# A minibinder against an HxlR family transcriptional regulator

The binder covers a largely helical surface of an HxlR family transcriptional regulator from Actinomycetes. This surface combines a cluster of acidic side chains, a stretch of nonpolar and aromatic ones, and basic residues along its edges. The 94-residue minibinder meets it mainly through helices 1, 2 and 4.

Target sequence: MVTKQFEGLPEDADLRRADSLAREIFSDIANKWALLIIEALSERTLRFNELRTEVQGISHKMLTQNLRMLERNGLVEREVYPTVPPRVEYTLTEPGQGLRATVDAMCDWTQRYLRDIEAARRR

Starting binder sequence: SRRERRRRLRLLLDDFEDDDDDDSEVIKDFLAEALLIFFFVVDLKKKGTFTEKAKAELKTKFYSVVARFIKKTGSKHALLVYVFVKVFDSIVNS

All structures and binding outcomes here are computed, and none has been checked by experiment. Each candidate makes one substitution in the binder and is compared with the baseline, the best design up to that point.

## Helices 2 and 4 along the target surface

Changing lysine 28 to alanine in helix 2 is predicted to impair binding. The lysine only grazes the target's Ser27 and Ala30, yet with alanine the binder cannot be placed reliably. Such light contacts do not explain the loss. Lys28 stays.

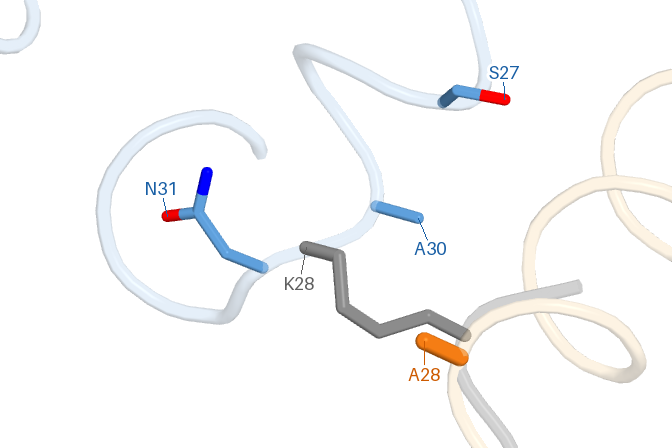
Lysine 28 to alanine near Ser27, Ala30 and Asn31, with the old side chain in gray, the new one in orange and target residues in blue. Each close-up shows one of several predicted models, with close polar atoms joined by dashes; a bond that most other predictions lack is treated as absent in the text.

Phenylalanine 84 to tyrosine, in helix 4, leaves predicted binding about the same. Both rings rest against the target's Met106, and the added hydroxyl finds no partner on the target. Contacts elsewhere come and go with no net benefit, so the baseline keeps phenylalanine.

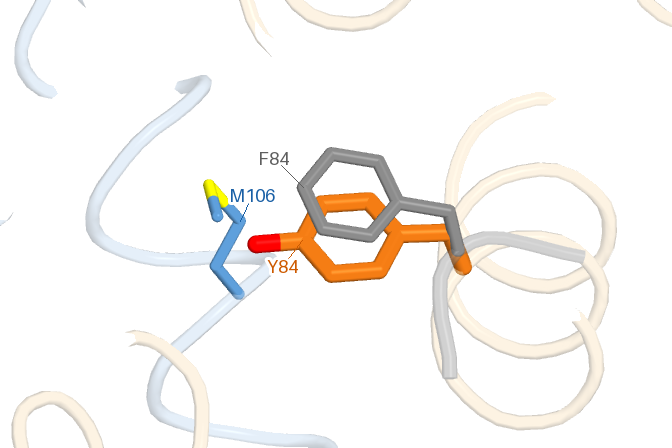
Phenylalanine 84 to tyrosine beside the target's Met106.

## The middle of helix 1

Leucine 9 to phenylalanine gives a predicted gain. Leucine lies against the target's Leu36 and Cys107, whereas phenylalanine keeps Cys107 and trades Leu36 for Leu35 and Met106. The larger ring probably fills the nonpolar space between these target helices more completely. This candidate becomes the baseline.

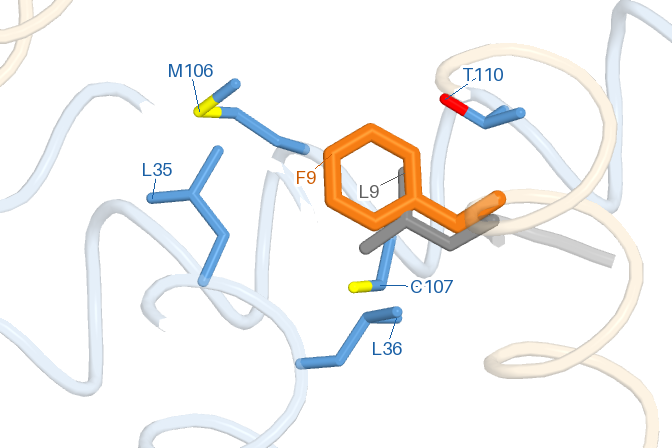
Leucine 9 to phenylalanine among the target's Leu35, Leu36, Met106, Cys107 and Thr110.

With leucine 11 to glutamate, the prediction hardly moves. The leucine has no consistent partner in this baseline, and glutamate just brushes the target's Arg121. Opposite charges are nearby, but no salt bridge forms, and the substitution is dropped.

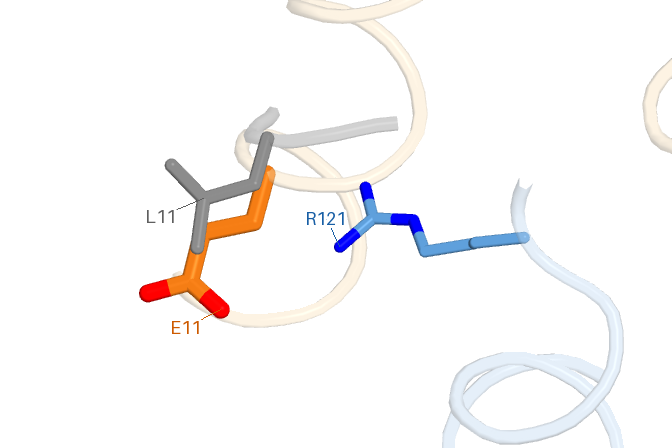
Leucine 11 to glutamate near the target's Arg121.

## Helix 4, the loop after helix 1, and helix 2

Valine 87 to methionine, in helix 4, is predicted to improve binding by a large margin. Both residues touch the target's Met106 and Trp109, so the likely difference is fit: a long, flexible methionine can settle along an aromatic ring where a short, branched valine has less reach. The binder's Ile91 also picks up the target's Ala105, and the contact with the target's Thr102 passes from binder Phe38 to Val42. The baseline now carries Phe9 and Met87.

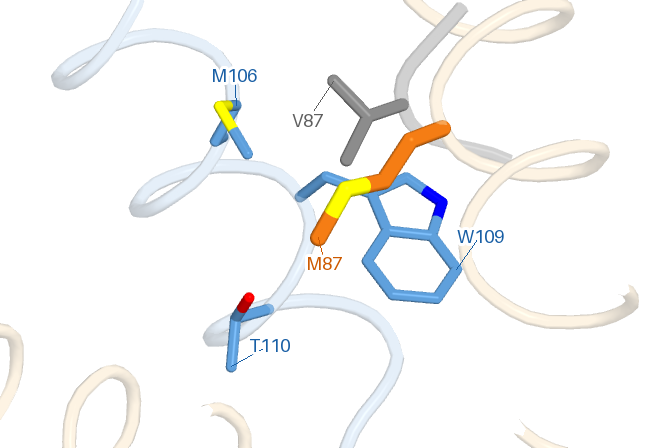
Valine 87 to methionine beside the target's Met106, Trp109 and Thr110.

Replacing glutamate 17 with leucine, in the loop after helix 1, makes no real difference to predicted binding. Leucine still lies against the target's Asn31 and Lys32 but lacks glutamate's hydrogen bond to the Lys32 backbone. That bond appears dispensable, or nonpolar contact makes up for it. Glu17 is retained.

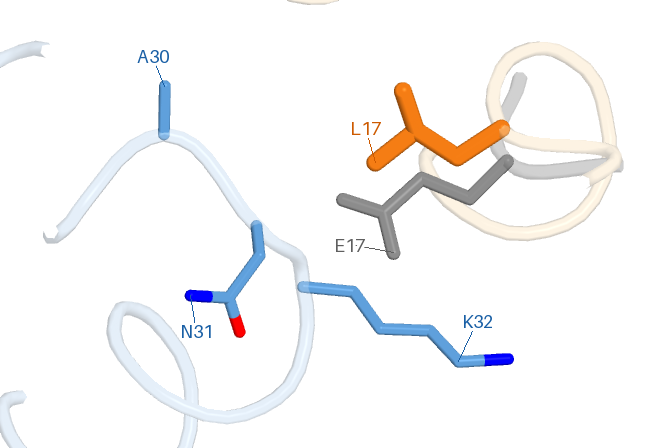
Glutamate 17 to leucine near the target's Ala30, Asn31 and Lys32.

Leucine 79 to tyrosine, in helix 4, is neutral in the prediction. Leucine leans on the target's Arg121, while tyrosine gives this up and only skims Tyr113. This peripheral position seems to contribute little either way, and the baseline stands.

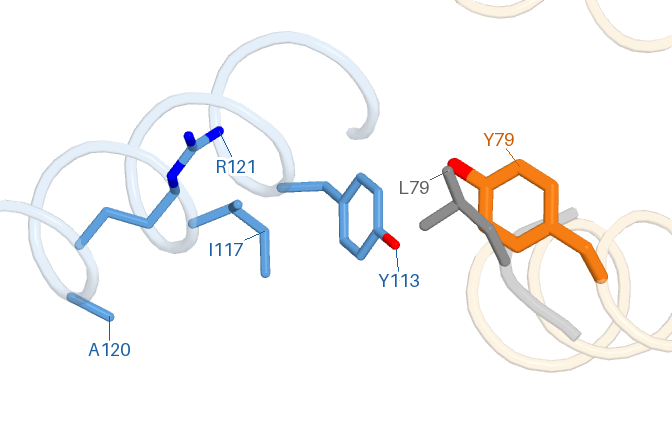
Leucine 79 to tyrosine near the target's Tyr113, Ile117 and Arg121.

For methionine 87 to glutamate, the result is a large predicted loss. Methionine sits against the target's Met106 and Trp109, and with glutamate no dependable binding arrangement emerges. Burying a carboxylate on this nonpolar patch would strip away its water without supplying a compensating charge. Valine, methionine and glutamate together suggest that the position needs a hydrophobic side chain and benefits from reach. Met87 stays.

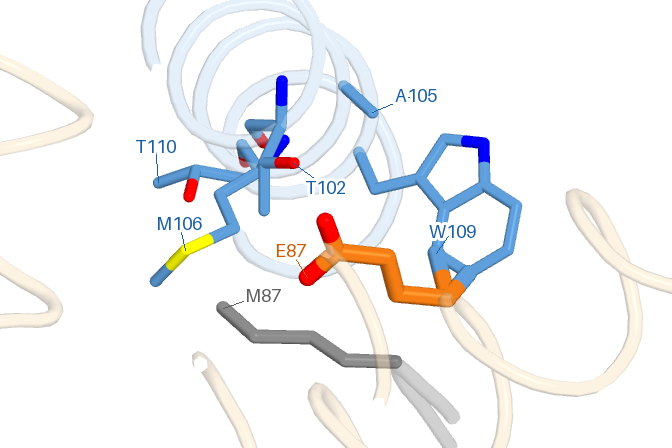
Methionine 87 to glutamate among the target's Thr102, Ala105, Met106 and Trp109.

Predicted binding holds level with alanine 32 to serine in helix 2. Alanine is in faint contact with the target's Phe26, Ser27 and Ala30, and serine sits more firmly against Phe26 and Ser27. Its hydroxyl makes no hydrogen bond to the target, and either small residue seems to fit. Alanine is kept.

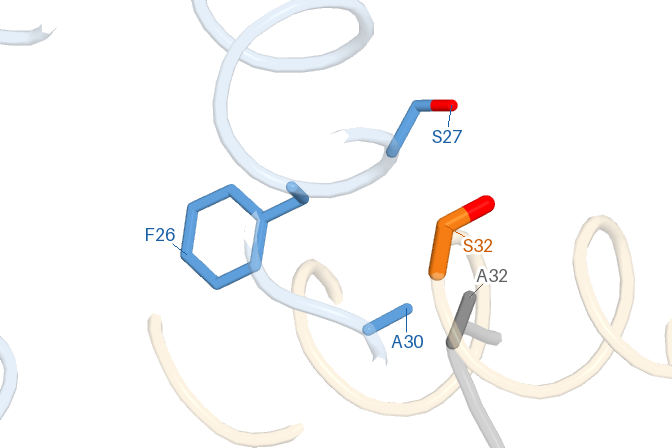
Alanine 32 to serine beside the target's Phe26, Ser27 and Ala30.

## Helix 1 and the target's charged residues

Leucine 13 to arginine is predicted to impair binding severely. Leucine rests against the target's Lys32, whose hydrocarbon stem offers a nonpolar surface. With arginine, the position of the binder becomes uncertain, so the cause can only be inferred: a longer, positive side chain would crowd the site and repel the lysine. Leu13 remains.

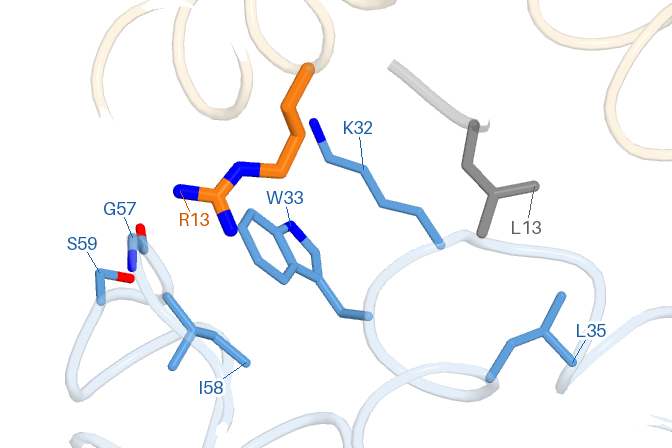
Leucine 13 to arginine, overlaid on the baseline's pose, near the target's Lys32, Trp33, Leu35 and Gly57.

A large predicted loss follows from arginine 5 to alanine. The arginine forms salt bridges with the target's Glu39, Asp104 and Asp108, donates a hydrogen bond to the Asp104 backbone, and touches Cys107. Alanine reaches only Gln111. This probably leaves the acidic cluster without a central positive partner, and the baseline keeps Arg5.

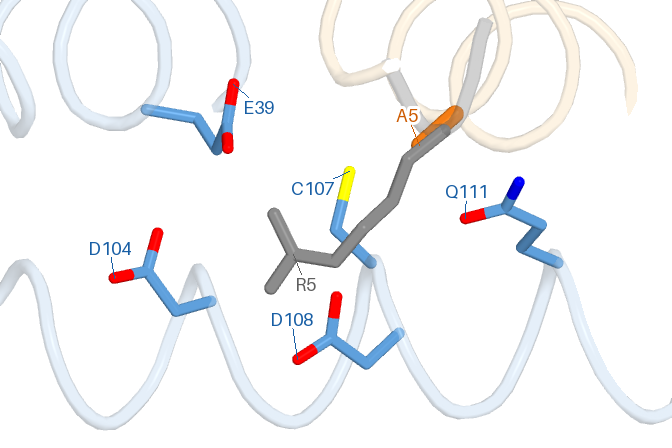
Arginine 5 to alanine facing the target's Glu39, Asp104, Cys107, Asp108 and Gln111.

Turning aspartate 14 into tryptophan sharply impairs predicted binding. Aspartate makes a salt bridge with the target's Lys32, whereas tryptophan merely lies against it, and the binder's Arg6 loses touch with the target's Leu36. A bulky ring appears to be a poor replacement for the charge pair, so Asp14 stays.

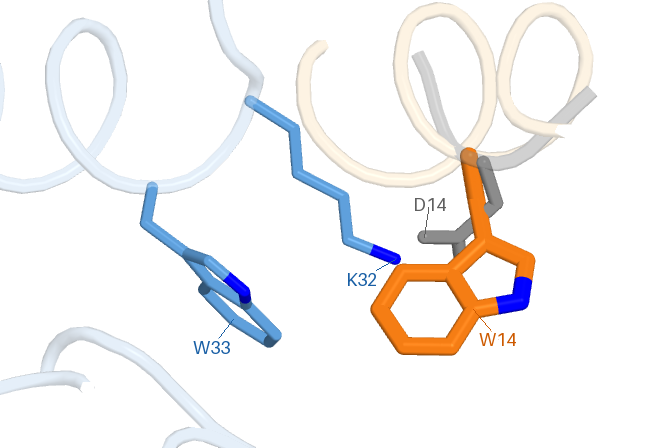
Aspartate 14 to tryptophan near the target's Lys32 and Trp33.

Arginine 10 to leucine brings a predicted loss. Arginine touches the target's Leu36 and hydrogen bonds to the backbone of Gln56 in a target loop. Leucine keeps Leu36 and adds Lys32 and Trp33, but cannot make that bond. Nearby, the binder's Glu17 exchanges its hydrogen bond to the target's Lys32 backbone for a salt bridge. The wider nonpolar contact apparently does not repay the lost link to the loop, and Arg10 is retained.

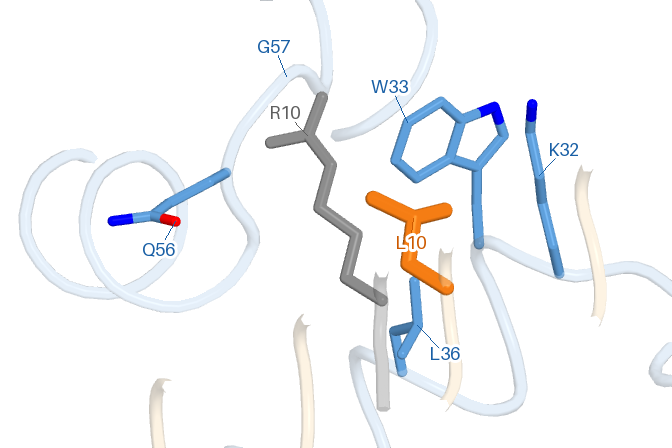
Arginine 10 to leucine among the target's Lys32, Trp33, Leu36 and Gln56.

## Helix 4 beside the target's Trp109

Lysine 86 to tryptophan is predicted to weaken binding. Lysine lies along the target's Trp109, and tryptophan touches both Trp109 and Tyr113, while the binder's Phe84 loses the target's Met106. The contacts leave the cause unclear. A flexible, positive side chain may simply suit the face of Trp109 better than a rigid ring does. Lys86 stays.

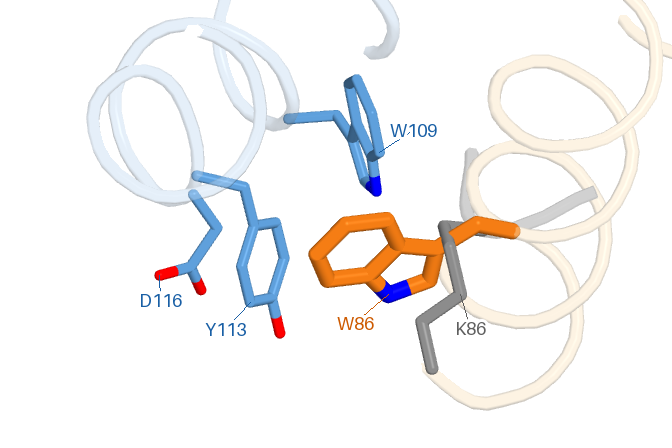
Lysine 86 to tryptophan near the target's Trp109, Tyr113 and Asp116.

## The start of helix 1

Substituting arginine 6 with tyrosine produces a large predicted loss. Arginine forms salt bridges with the target's Glu39 and Glu54, bonds to the Glu54 backbone, and touches Leu36 and Ala40. With tyrosine the binder shifts, and the ring lies against the target's Leu35, Glu39, Val103 and Cys107, hydrogen bonding to Asp104 and the Arg100 backbone. The binder's Arg2 and Arg5 both lose their salt bridges to Glu39, and Arg2 ends up near the target's like-charged Arg100. Arg6 seems to hold the helix in register with the acidic cluster, and it is kept.

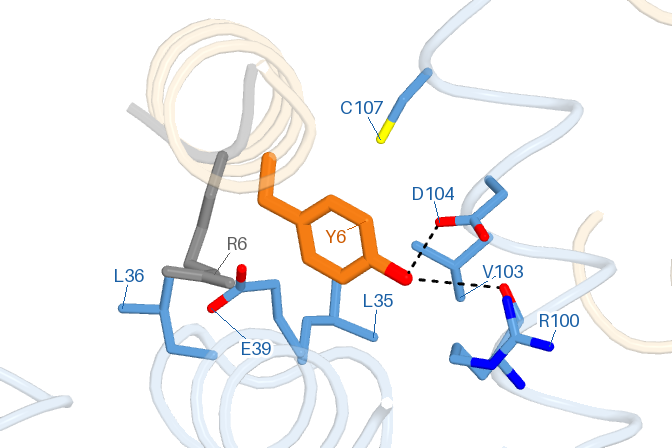
Arginine 6 to tyrosine among the target's Leu35, Leu36, Glu39, Arg100, Asp104 and Cys107.

Arginine 2 to tyrosine is predicted to impair binding heavily. Salt bridges to the target's Glu39, Glu43 and Asp104 give way to simple contact with Glu43, and the binder's Arg5 loses its hydrogen bond to the Asp104 backbone. A neutral ring presumably cannot balance this concentration of negative charge. The baseline keeps Arg2.

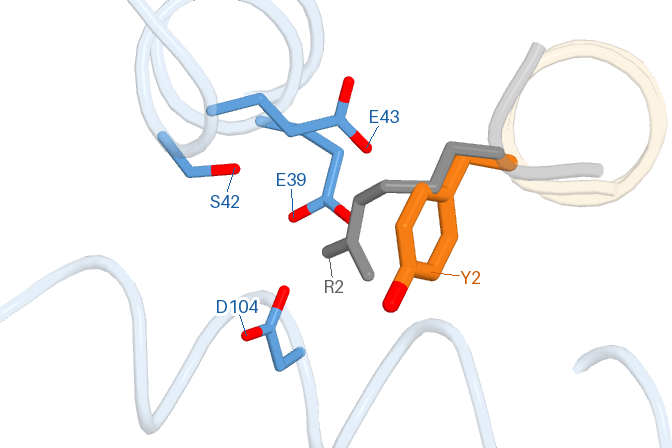
Arginine 2 to tyrosine facing the target's Glu39, Ser42, Glu43 and Asp104.

## The ends of the helix 4 contact

Leucine 79 to methionine has no appreciable effect on predicted binding. Leucine's contact with the target's Arg121 disappears, and methionine finds no lasting partner. As with tyrosine, giving up this contact seems to cost little. Leucine remains.

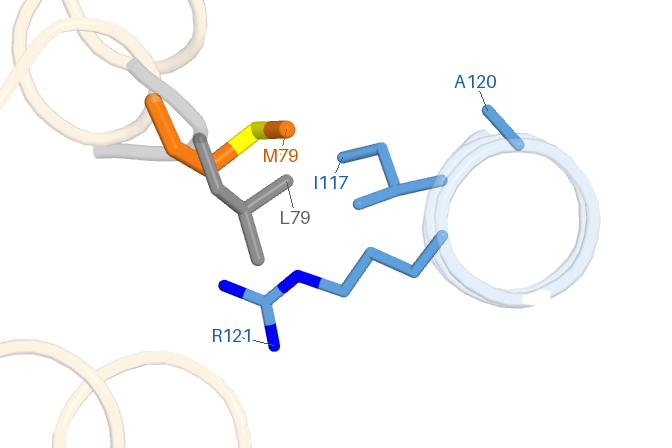
Leucine 79 to methionine near the target's Ile117, Ala120 and Arg121.

Isoleucine 91 to phenylalanine leaves the prediction essentially unchanged. Isoleucine touches the target's Ala105, and the ring extends the contact to Met106. Other binder residues already cover that methionine, which may be why the extra reach adds little. Ile91 is kept.

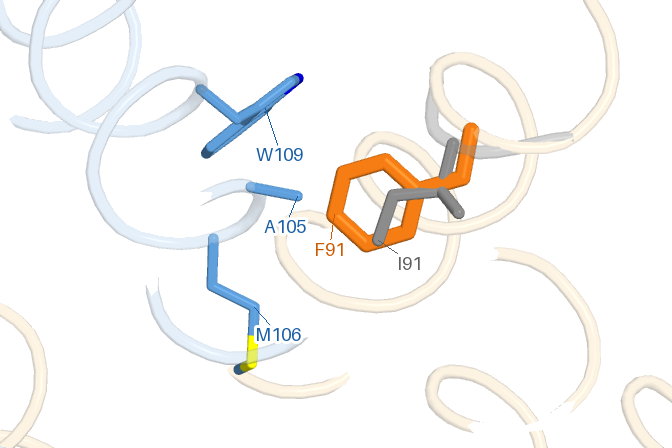
Isoleucine 91 to phenylalanine beside the target's Ala105, Met106 and Trp109.

## What the predictions favor on this target

The best design carries leucine 9 to phenylalanine and valine 87 to methionine. It has a confidently modelled interface and a large predicted gain over the start.

Final binder sequence: SRRERRRRFRLLLDDFEDDDDDDSEVIKDFLAEALLIFFFVVDLKKKGTFTEKAKAELKTKFYSVVARFIKKTGSKHALLVYVFVKMFDSIVNS

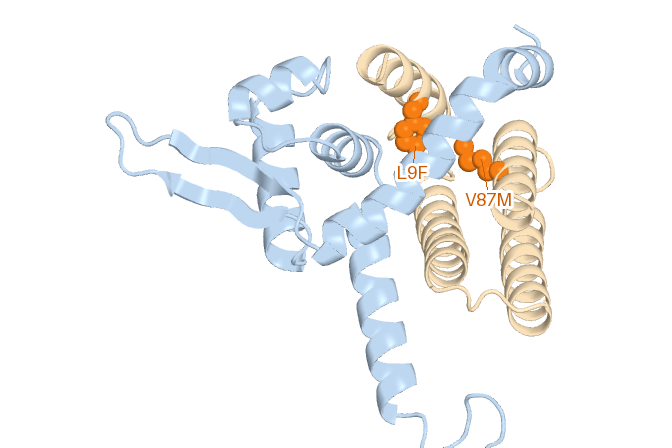
The final complex, with the target in pale blue, the binder in pale orange and the side chains that differ from the start as orange spheres.

The predictions favor arginines at binder positions 2, 5 and 6, facing the target's Glu39, Glu43, Glu54, Asp104 and Asp108. Further along helix 1, they favor Arg10 bonding to the target's Gln56 backbone, and nonpolar Leu13 and acidic Asp14 beside the target's Lys32.

On the nonpolar surface, the preferred side chains are an aromatic ring at binder position 9, against the target's Leu35, Met106 and Cys107, and a long, flexible hydrophobic residue at position 87, against Met106 and Trp109. The binder's Leu35, Leu36 and Phe39 cover the target's Phe26, though their importance is untested. Lysine is favored at binder positions 28 and 86, for less clear reasons. Positions 11, 17, 32, 79, 84 and 91 tolerate the substitutions tried without benefiting from them.

The changes predicted to be most harmful are removing the arginines at the acidic cluster, placing a negative charge at position 87 or a positive one at 13, and swapping Asp14 for a bulky ring. Touching more target residues is no guarantee of a predicted gain, particularly when it costs a salt bridge or a backbone hydrogen bond.